# A minibinder against the Type VI secretion protein of Acinetobacter sp. C16S1

Target sequence: MICILSFIFLTTACHAKSYNLTQEQMQIKNFGFSYCLTKFNSKPLSDEASKAMGGYFQKGNHDENAYKNIKEFINNYVVNDNNVYKDTNDKSILMTCLDLYNLKEYNDIVKKQDKFIFR

Starting binder: NYKEIALELIELMRKVNEDLKERAPEYEEEVEKANEEEKERLIQYFILVLEEVEDEMTEEQKKILEELKKKAS

Computed backbone of the complex, before any changes:
């Protein structure tokens, strides 16, 4: 009896289904995350974030109003987050932005920008 | 035409604040590398960047920005 080992290369079929975002939606979502990271007080970190922000803008296909809406949402989020978390006073910008990235409400506002995709 | 508009936006950035002045050479390099579609998109990005710092701009600088936005539309 001969056991034949087949080379079955697993394709990248294991994607988490939790996102349900198109490629265009992901580009502006990542623009917003990069914009959030520009709020680092450290100039080297904020400069790197600004570079990423420009990169995701260039890869995207939304008109400028979409990006303004995303920035407005993030600005309001950051203000509200600081107000809720006064006890520790020093919540990491990285943690704030990761919490934003995982919010359902953030995914919802990202999807709402589809009306601004160029056709 | 897009190259001229993009470079004028970068020159405006140089005058507004030190962070934008520091970024300007990299932005100029991006304009030089860009094809026509990419230049148009860079123009929109540069407008977005300048609008974020509008509170640091003089009235003359705001007028220049509005003229450049009209040229780009």
């Amino acid at each position: 009896m001969i056991c034949i080992l087949s080379f079955i290369f697993l394709t990248t079929a294991c994607h988490a289904k939790s996102y349900n975002l198109t490629q265009e939606q992901m580009q502006i979502k990542n623009f917003g995350f990069s914009y959030c990271l520009t709020k680092f007080n450290s100039k080297p970190l904020s400069d790197e974030a600004s570079k990423a922000m420009g990169g995701y803008f260039q890869k995207g296909n939304h008109d400028e109003n979409a990006y303004k809406n995303i920035k407005e949402f993030i600005n309001n989020y950051v203000v509200n987050d600081n107000n809720v978390y006064k006890d520790t006073n020093d919540k990491s910008i990285l943690m704030t932005c990761l919490d934003l990235y995982n919010l359902k409400e953030y995914n919802d506002i990202v999807k709402k920008q589809d009306k601004f995709i160029f056709r | 035409n897009y190259k001229e508009i993009a470079l004028e936006l970068i020159e405006l950035m140089r005058k507004v604040n030190e962070d934008l002045k520091e970024r300007a050479p990299e932005y100029e390099e991006e304009v030089e590398k860009a094809n026509e579609e990419e230049k148009e998109r860079l123009i929109q990005y540069f407008i977005l960047v300048l609008e974020e710092v509008e509170d640091e701009m003089t009235e003359e600088q705001k007028k220049i920005l509005e003229e450049l936005k009209k040229k780009a539309s």

All structures and binding outcomes described here are computed predictions, not experimental measurements.

## L48M

L48, on the binder's third helix, lies against the target's F31, F57, Y67 and K68. Put simply, L48M is predicted to make the binder stick to the target more tightly, and this mutant becomes the template for further changes.

Methionine keeps F31 and F57 but trades Y67 and K68 for the target's K71. Its flexible, unbranched chain probably fits against the aromatic rings better than leucine does. The gain comes even though binder E51 loses its salt bridge to target K68.

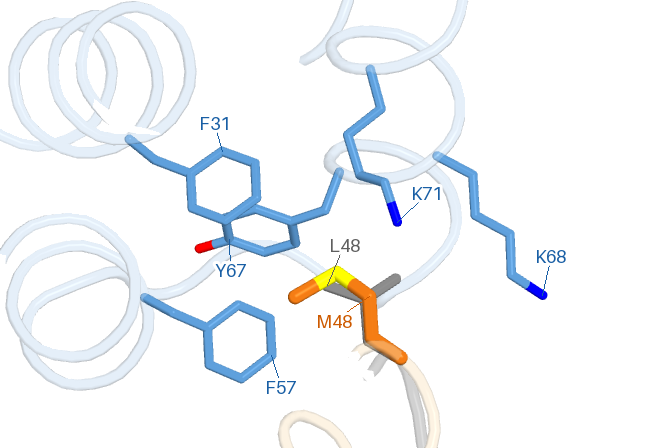
L48M beside target F31, F57, Y67, K68 and K71, with the old side chain gray, the new one orange and target residues blue. Dashes in these pictures mark polar contacts in a single prediction; the description keeps to bonds found in a majority of the models.

## Y45F

Binder Y45, about a turn back along the helix, rests on target M53, G54 and F57 and hydrogen-bonds to the backbone of S50 and G54. With Y45F, the modelled binder appears to hold the target less tightly, so the tyrosine stays.

Phenylalanine covers the same residues but makes no hydrogen bonds. Since only the hydroxyl has been removed, it presumably contributes something that ring packing cannot supply.

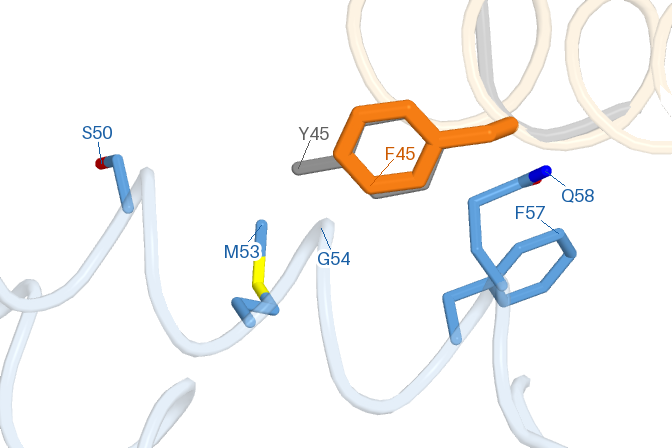
Y45F with target S50, M53, G54, F57 and Q58.

## Q44M

Binder Q44, also on helix 3, touches only the target's F57. The Q44M mutant is predicted to be a tighter binder than the template, and replaces it.

Methionine stays on F57 and also reaches target D63, E64 and Y67. Exchanging a polar amide for a longer, nonpolar side chain likely buries more surface around these aromatic residues.

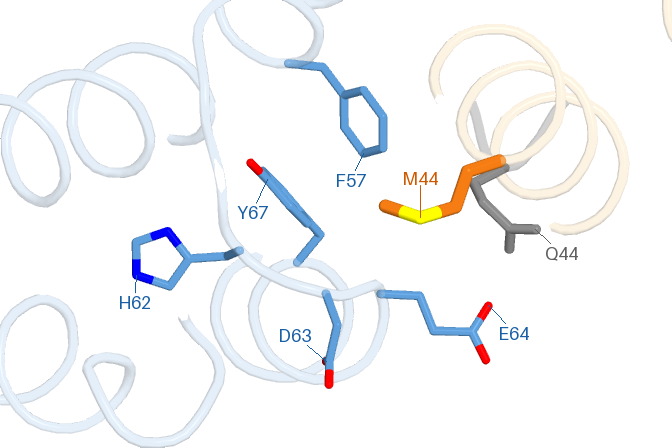
Q44M with target F57, H62, D63, E64 and Y67.

## K15G

K15 sits on the binder's first helix and has no lasting contact with the target. The predicted affinity with K15G roughly equals that of the template, which is retained.

Glycine makes no contact either. It tends to destabilize helices, but no penalty is apparent at this position away from the interface.

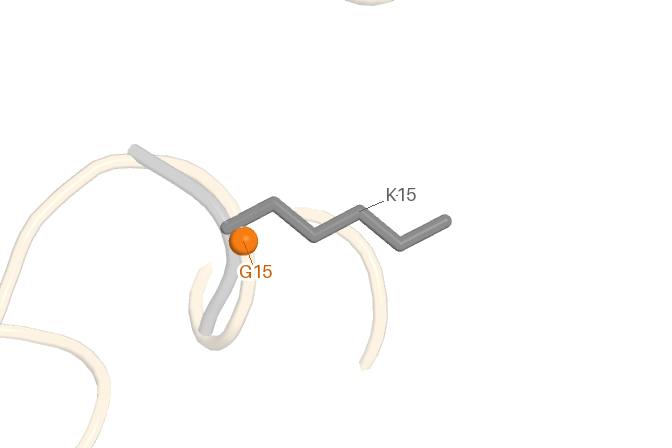
K15G, with no target residue near enough to draw.

## R23H/M48L

R23, on binder helix 2, just grazes target S50, while binder M48 sits against target F31, F57 and K71. In short, R23H/M48L is expected to loosen the binder's grip, and neither mutation is kept.

H23 leans on target D47 and hydrogen-bonds to it. L48 returns to Y67 and K68, keeping F57 but giving up F31 and K71, and binder E51 regains its salt bridge to K68. The earlier comparison of leucine and methionine makes the reversion a plausible cause, though histidine's own effect cannot be separated out.

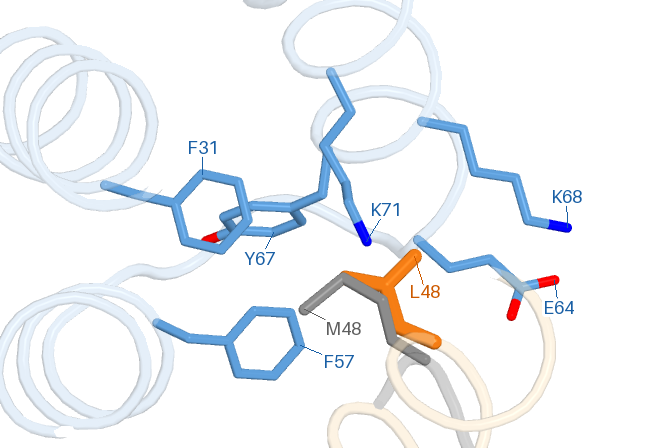
M48L with target F31, F57, E64, Y67, K68 and K71.

## D19E

Binder D19, on helix 2, forms a salt bridge with target K43. With D19E, the binder appears in the prediction to bind about as tightly as before, and the template is unchanged.

Glutamate preserves the charge but finds no stable partner. The bridge therefore seems to be worth little, perhaps because binder E22 also pairs with K43.

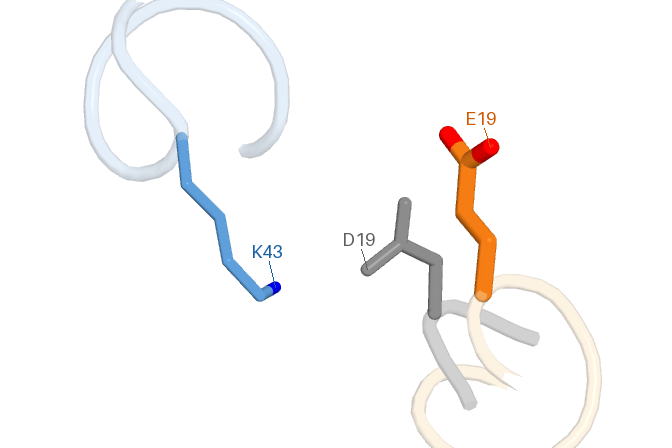
D19E with target K43.

## M44L/M48Q

Binder M44 touches target F57, D63, E64 and Y67, and binder M48 touches F31, F57 and K71. The M44L/M48Q mutant is predicted to be a far looser binder than the template and is set aside.

No reliable bound arrangement emerges, so there are no new contacts to inspect. Leucine has less reach than methionine, and glutamine brings a polar amide to an aromatic surface. Either change, or both, could be responsible.

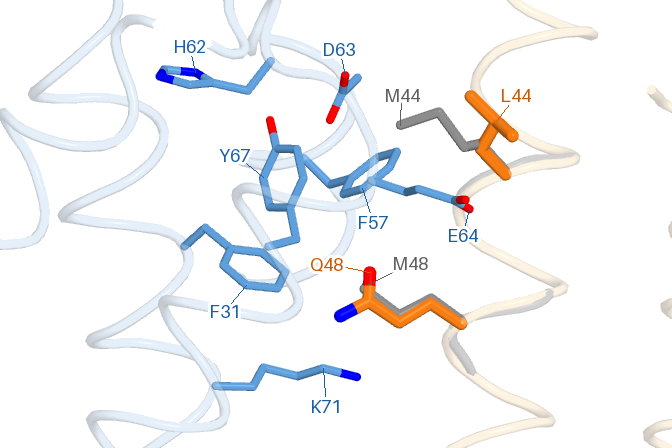
M44L/M48Q laid onto the template's pose, with target F31, F57, H62, D63, E64, Y67 and K71.

## Y45K

In the current template, binder Y45 lies over target M53, G54 and F57, with a hydrogen bond to the G54 backbone. The computed affinity with Y45K trails the template's by a wide margin, and the mutation is dropped.

This mutant cannot be placed on the target with confidence. Glycine leaves an opening on a helix surface that a flat ring can cover, and a slender, charged lysine is probably a poor substitute.

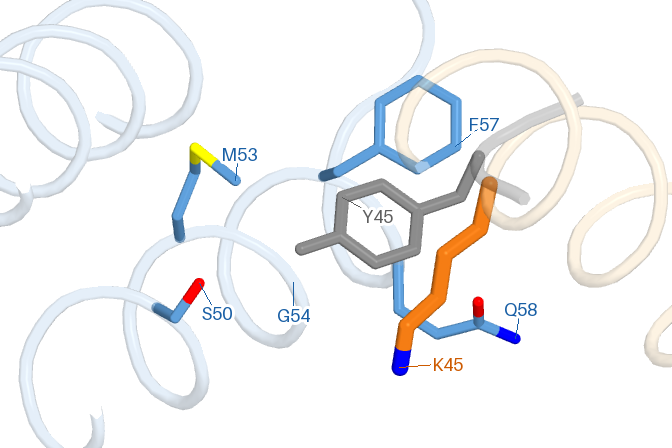
Y45K with target S50, M53, G54, F57 and Q58.

## Y45T

Here threonine replaces the binder tyrosine that covers target M53, G54 and F57 and bonds to the G54 backbone. Simply put, Y45T is predicted to make the binder stick much less tightly, so Y45 remains.

The binding mode is again uncertain. Threonine has a hydroxyl, but on a short, branched side chain unlikely to reach the same backbone or cover the same surface. Phenylalanine's milder loss suggests that the ring provides the basic fit and the hydroxyl adds to it.

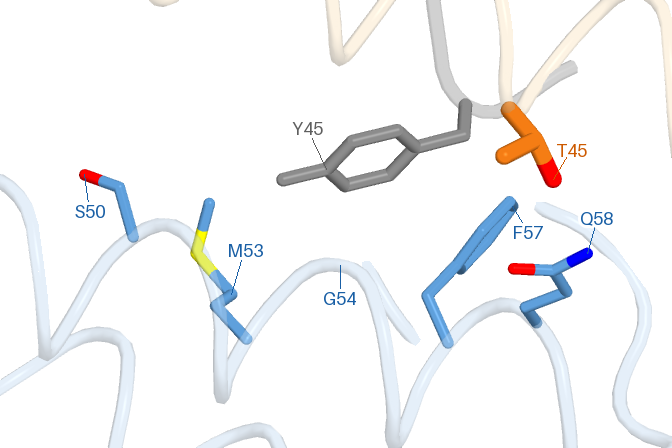
Y45T with target S50, M53, G54, F57 and Q58.

## R23L/R41S

Binder R23 only brushes target S50. Binder R41, on helix 3, lies against target F57 and hydrogen-bonds to Y67 and to the backbone of F57, G60 and H62. With R23L/R41S, the modelled binder appears to bind far less tightly, and both arginines are retained.

There is no dependable model of this complex. Serine is too short to reproduce the R41 network, which makes it the likelier culprit, but this pair does not isolate its effect.

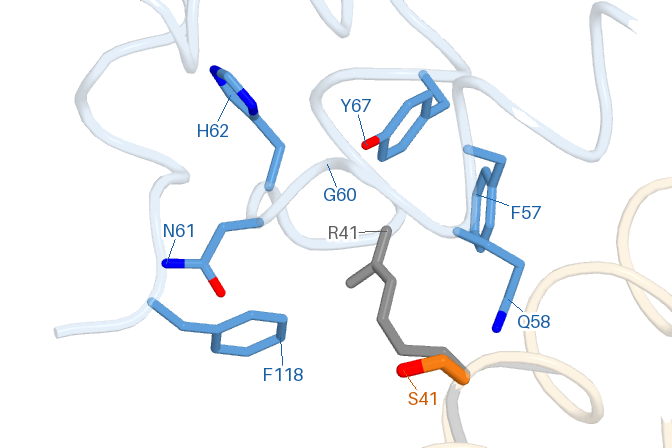
R41S laid onto the template's pose, with target F57, Q58, G60, N61, H62, Y67 and F118.

## M44P/E52Q

Binder M44 spans target F57, D63, E64 and Y67. Farther along helix 3, binder E52 hydrogen-bonds to target Y35 and forms a salt bridge with K71. The M44P/E52Q mutant is computed to be a much weaker binder than the template and goes no further.

Its position on the target is unresolved. Proline lacks a backbone NH and may kink the main binding helix, while glutamine removes the charge that pairs with K71. The loss cannot be assigned to either alone.

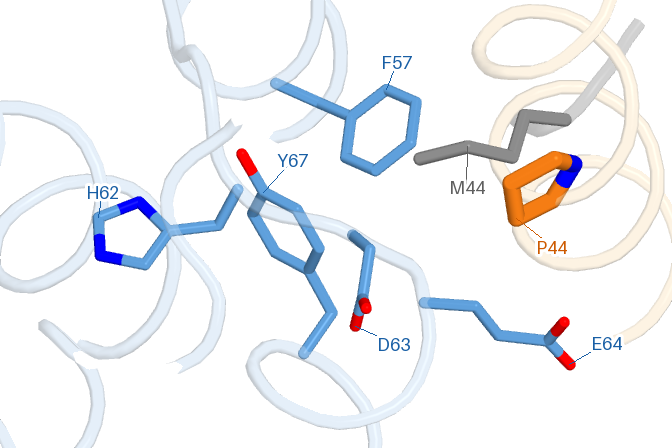
M44P with target F57, H62, D63, E64 and Y67.

## R41E

Binder R41 rests on target F57 and bonds to Y67 and the backbone of F57, G60 and H62, where a target helix gives way to a loop. The affinity predicted for R41E falls far below the template's, and the mutant is discarded.

No convincing pose is found. Arginine most likely donates its hydrogen bonds to backbone carbonyls exposed at the end of that helix. Glutamate cannot donate them, and its negative charge would be unwelcome among those oxygens.

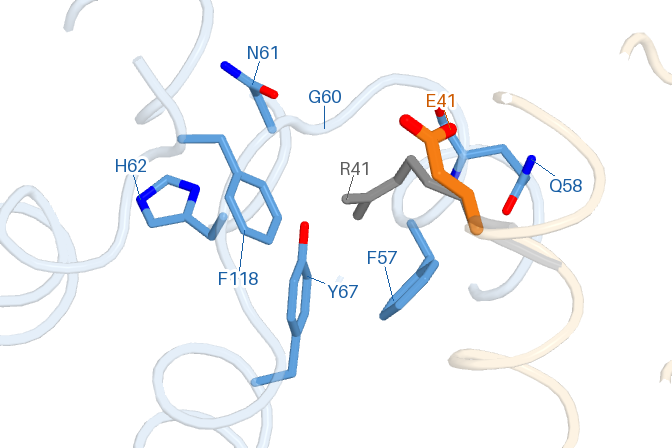
R41E laid onto the template's pose, with target F57, Q58, G60, N61, H62, Y67 and F118.

## R41Y

Tyrosine now replaces the binder arginine that engages target F57, G60, H62 and Y67. In plain terms, R41Y is predicted to weaken binding greatly, and the template stands.

The prediction settles on no particular complex. Tyrosine offers a flat surface and a hydroxyl, but that lone donor on a rigid ring probably cannot serve the spread of acceptors that a guanidinium group reaches.

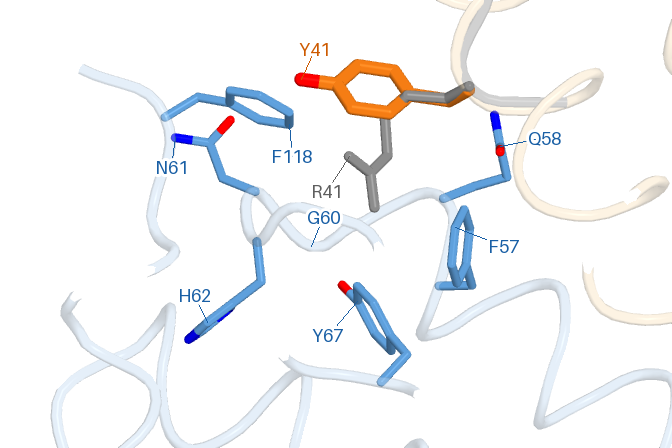
R41Y laid onto the template's pose, with target F57, Q58, G60, N61, H62, Y67 and F118.

## E37K/V49L

Binder E37 and V49 both lie on helix 3, and neither touches the target consistently. With E37K/V49L, the binder appears in the prediction to bind more tightly, and this mutant becomes the template.

K37 still has no regular partner, L49 makes slight contact with target M53, and binder E52 loses its hydrogen bond to target Y35. These contacts hardly explain the gain. Leucine suits helices better than valine, and lysine alters the charge of an acidic stretch of the binder, but neither mutation is tested alone.

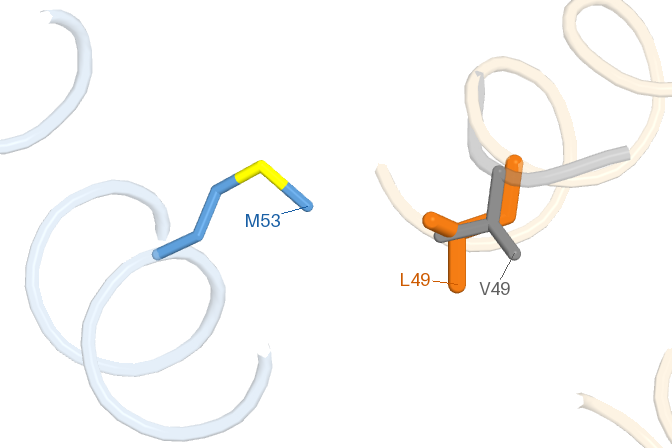
V49L with target M53.

## R41F

Binder R41 still sits on target F57, with hydrogen bonds to Y67 and the F57, G60 and H62 backbone. The R41F mutant is predicted to be a far looser binder than the new template and is not adopted.

It yields no trustworthy pose. Phenylalanine might lie against F57, but its side chain donates no hydrogen bonds. Together with glutamate and tyrosine, it suggests that this site needs arginine's combination of reach, positive charge and donor groups.

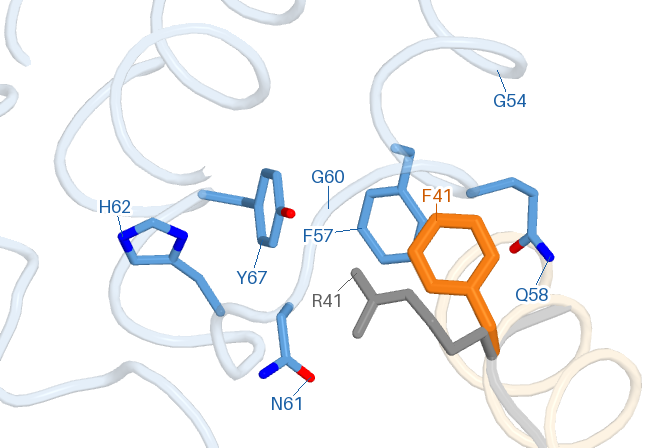
R41F laid onto the template's pose, with target G54, F57, Q58, G60, N61, H62 and Y67.

## E52N

Binder E52 now lies alongside target K71 and forms a salt bridge with it. The expected affinity with E52N is far lower than the template's, so glutamate stays.

The mutant has no well-defined placement on the target. Asparagine is neutral, shorter and less suited to helices, so it probably sacrifices both the charge pairing and the packing. The Y35 hydrogen bond is already absent from this template, which points to K71 as the important partner.

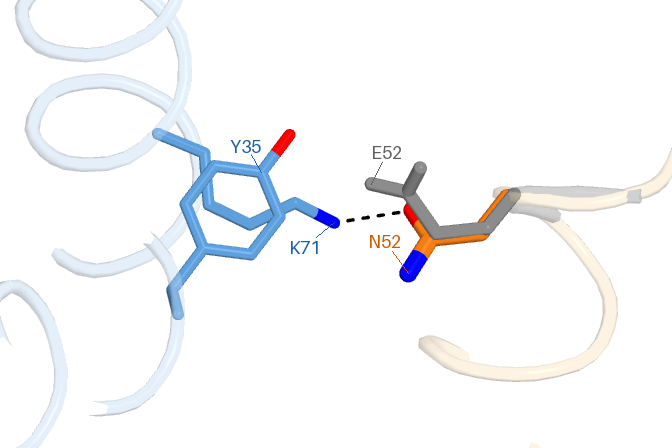
E52N with target Y35 and K71.

## The resulting design

The best design overall carries E37K/Q44M/L48M/V49L. It is predicted to bind far more tightly than the starting binder, with a confidently modelled interface.

Final binder: NYKEIALELIELMRKVNEDLKERAPEYEEEVEKANEKEKERLIMYFIMLLEEVEDEMTEEQKKILEELKKKAS

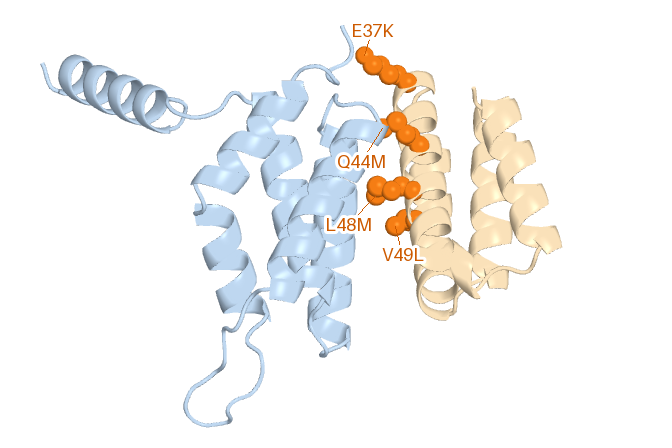
The whole final complex, with the target pale blue, the binder pale orange and side chains that differ from the start as orange spheres.

## What this target wants from a binder

The predictions favor a helix that presents binder positions 41, 44, 45 and 48 around the target's F57. They call for arginine at 41, bonding to Y67 and the backbone of F57, G60 and H62, and for tyrosine at 45, covering G54 and bonding to its backbone. Flexible, nonpolar methionine is preferred at 44, reaching toward Y67, and at 48, against F31. Beyond this cluster, glutamate is favored at 52, paired with target K71. Binder K37 and L49 are supported only as a pair.

The outlying salt bridges seem less important, since binder E51 can lose target K68, and binder position 19 can lose target K43, without a net predicted cost.

The changes to avoid, according to the predictions, are acidic or aromatic residues at 41, loss of either the ring or the hydroxyl at 45, and a short, neutral side chain at 52. Serine at 41, leucine or proline at 44 and glutamine at 48 or 52 are also suspect, although each appears only alongside another mutation.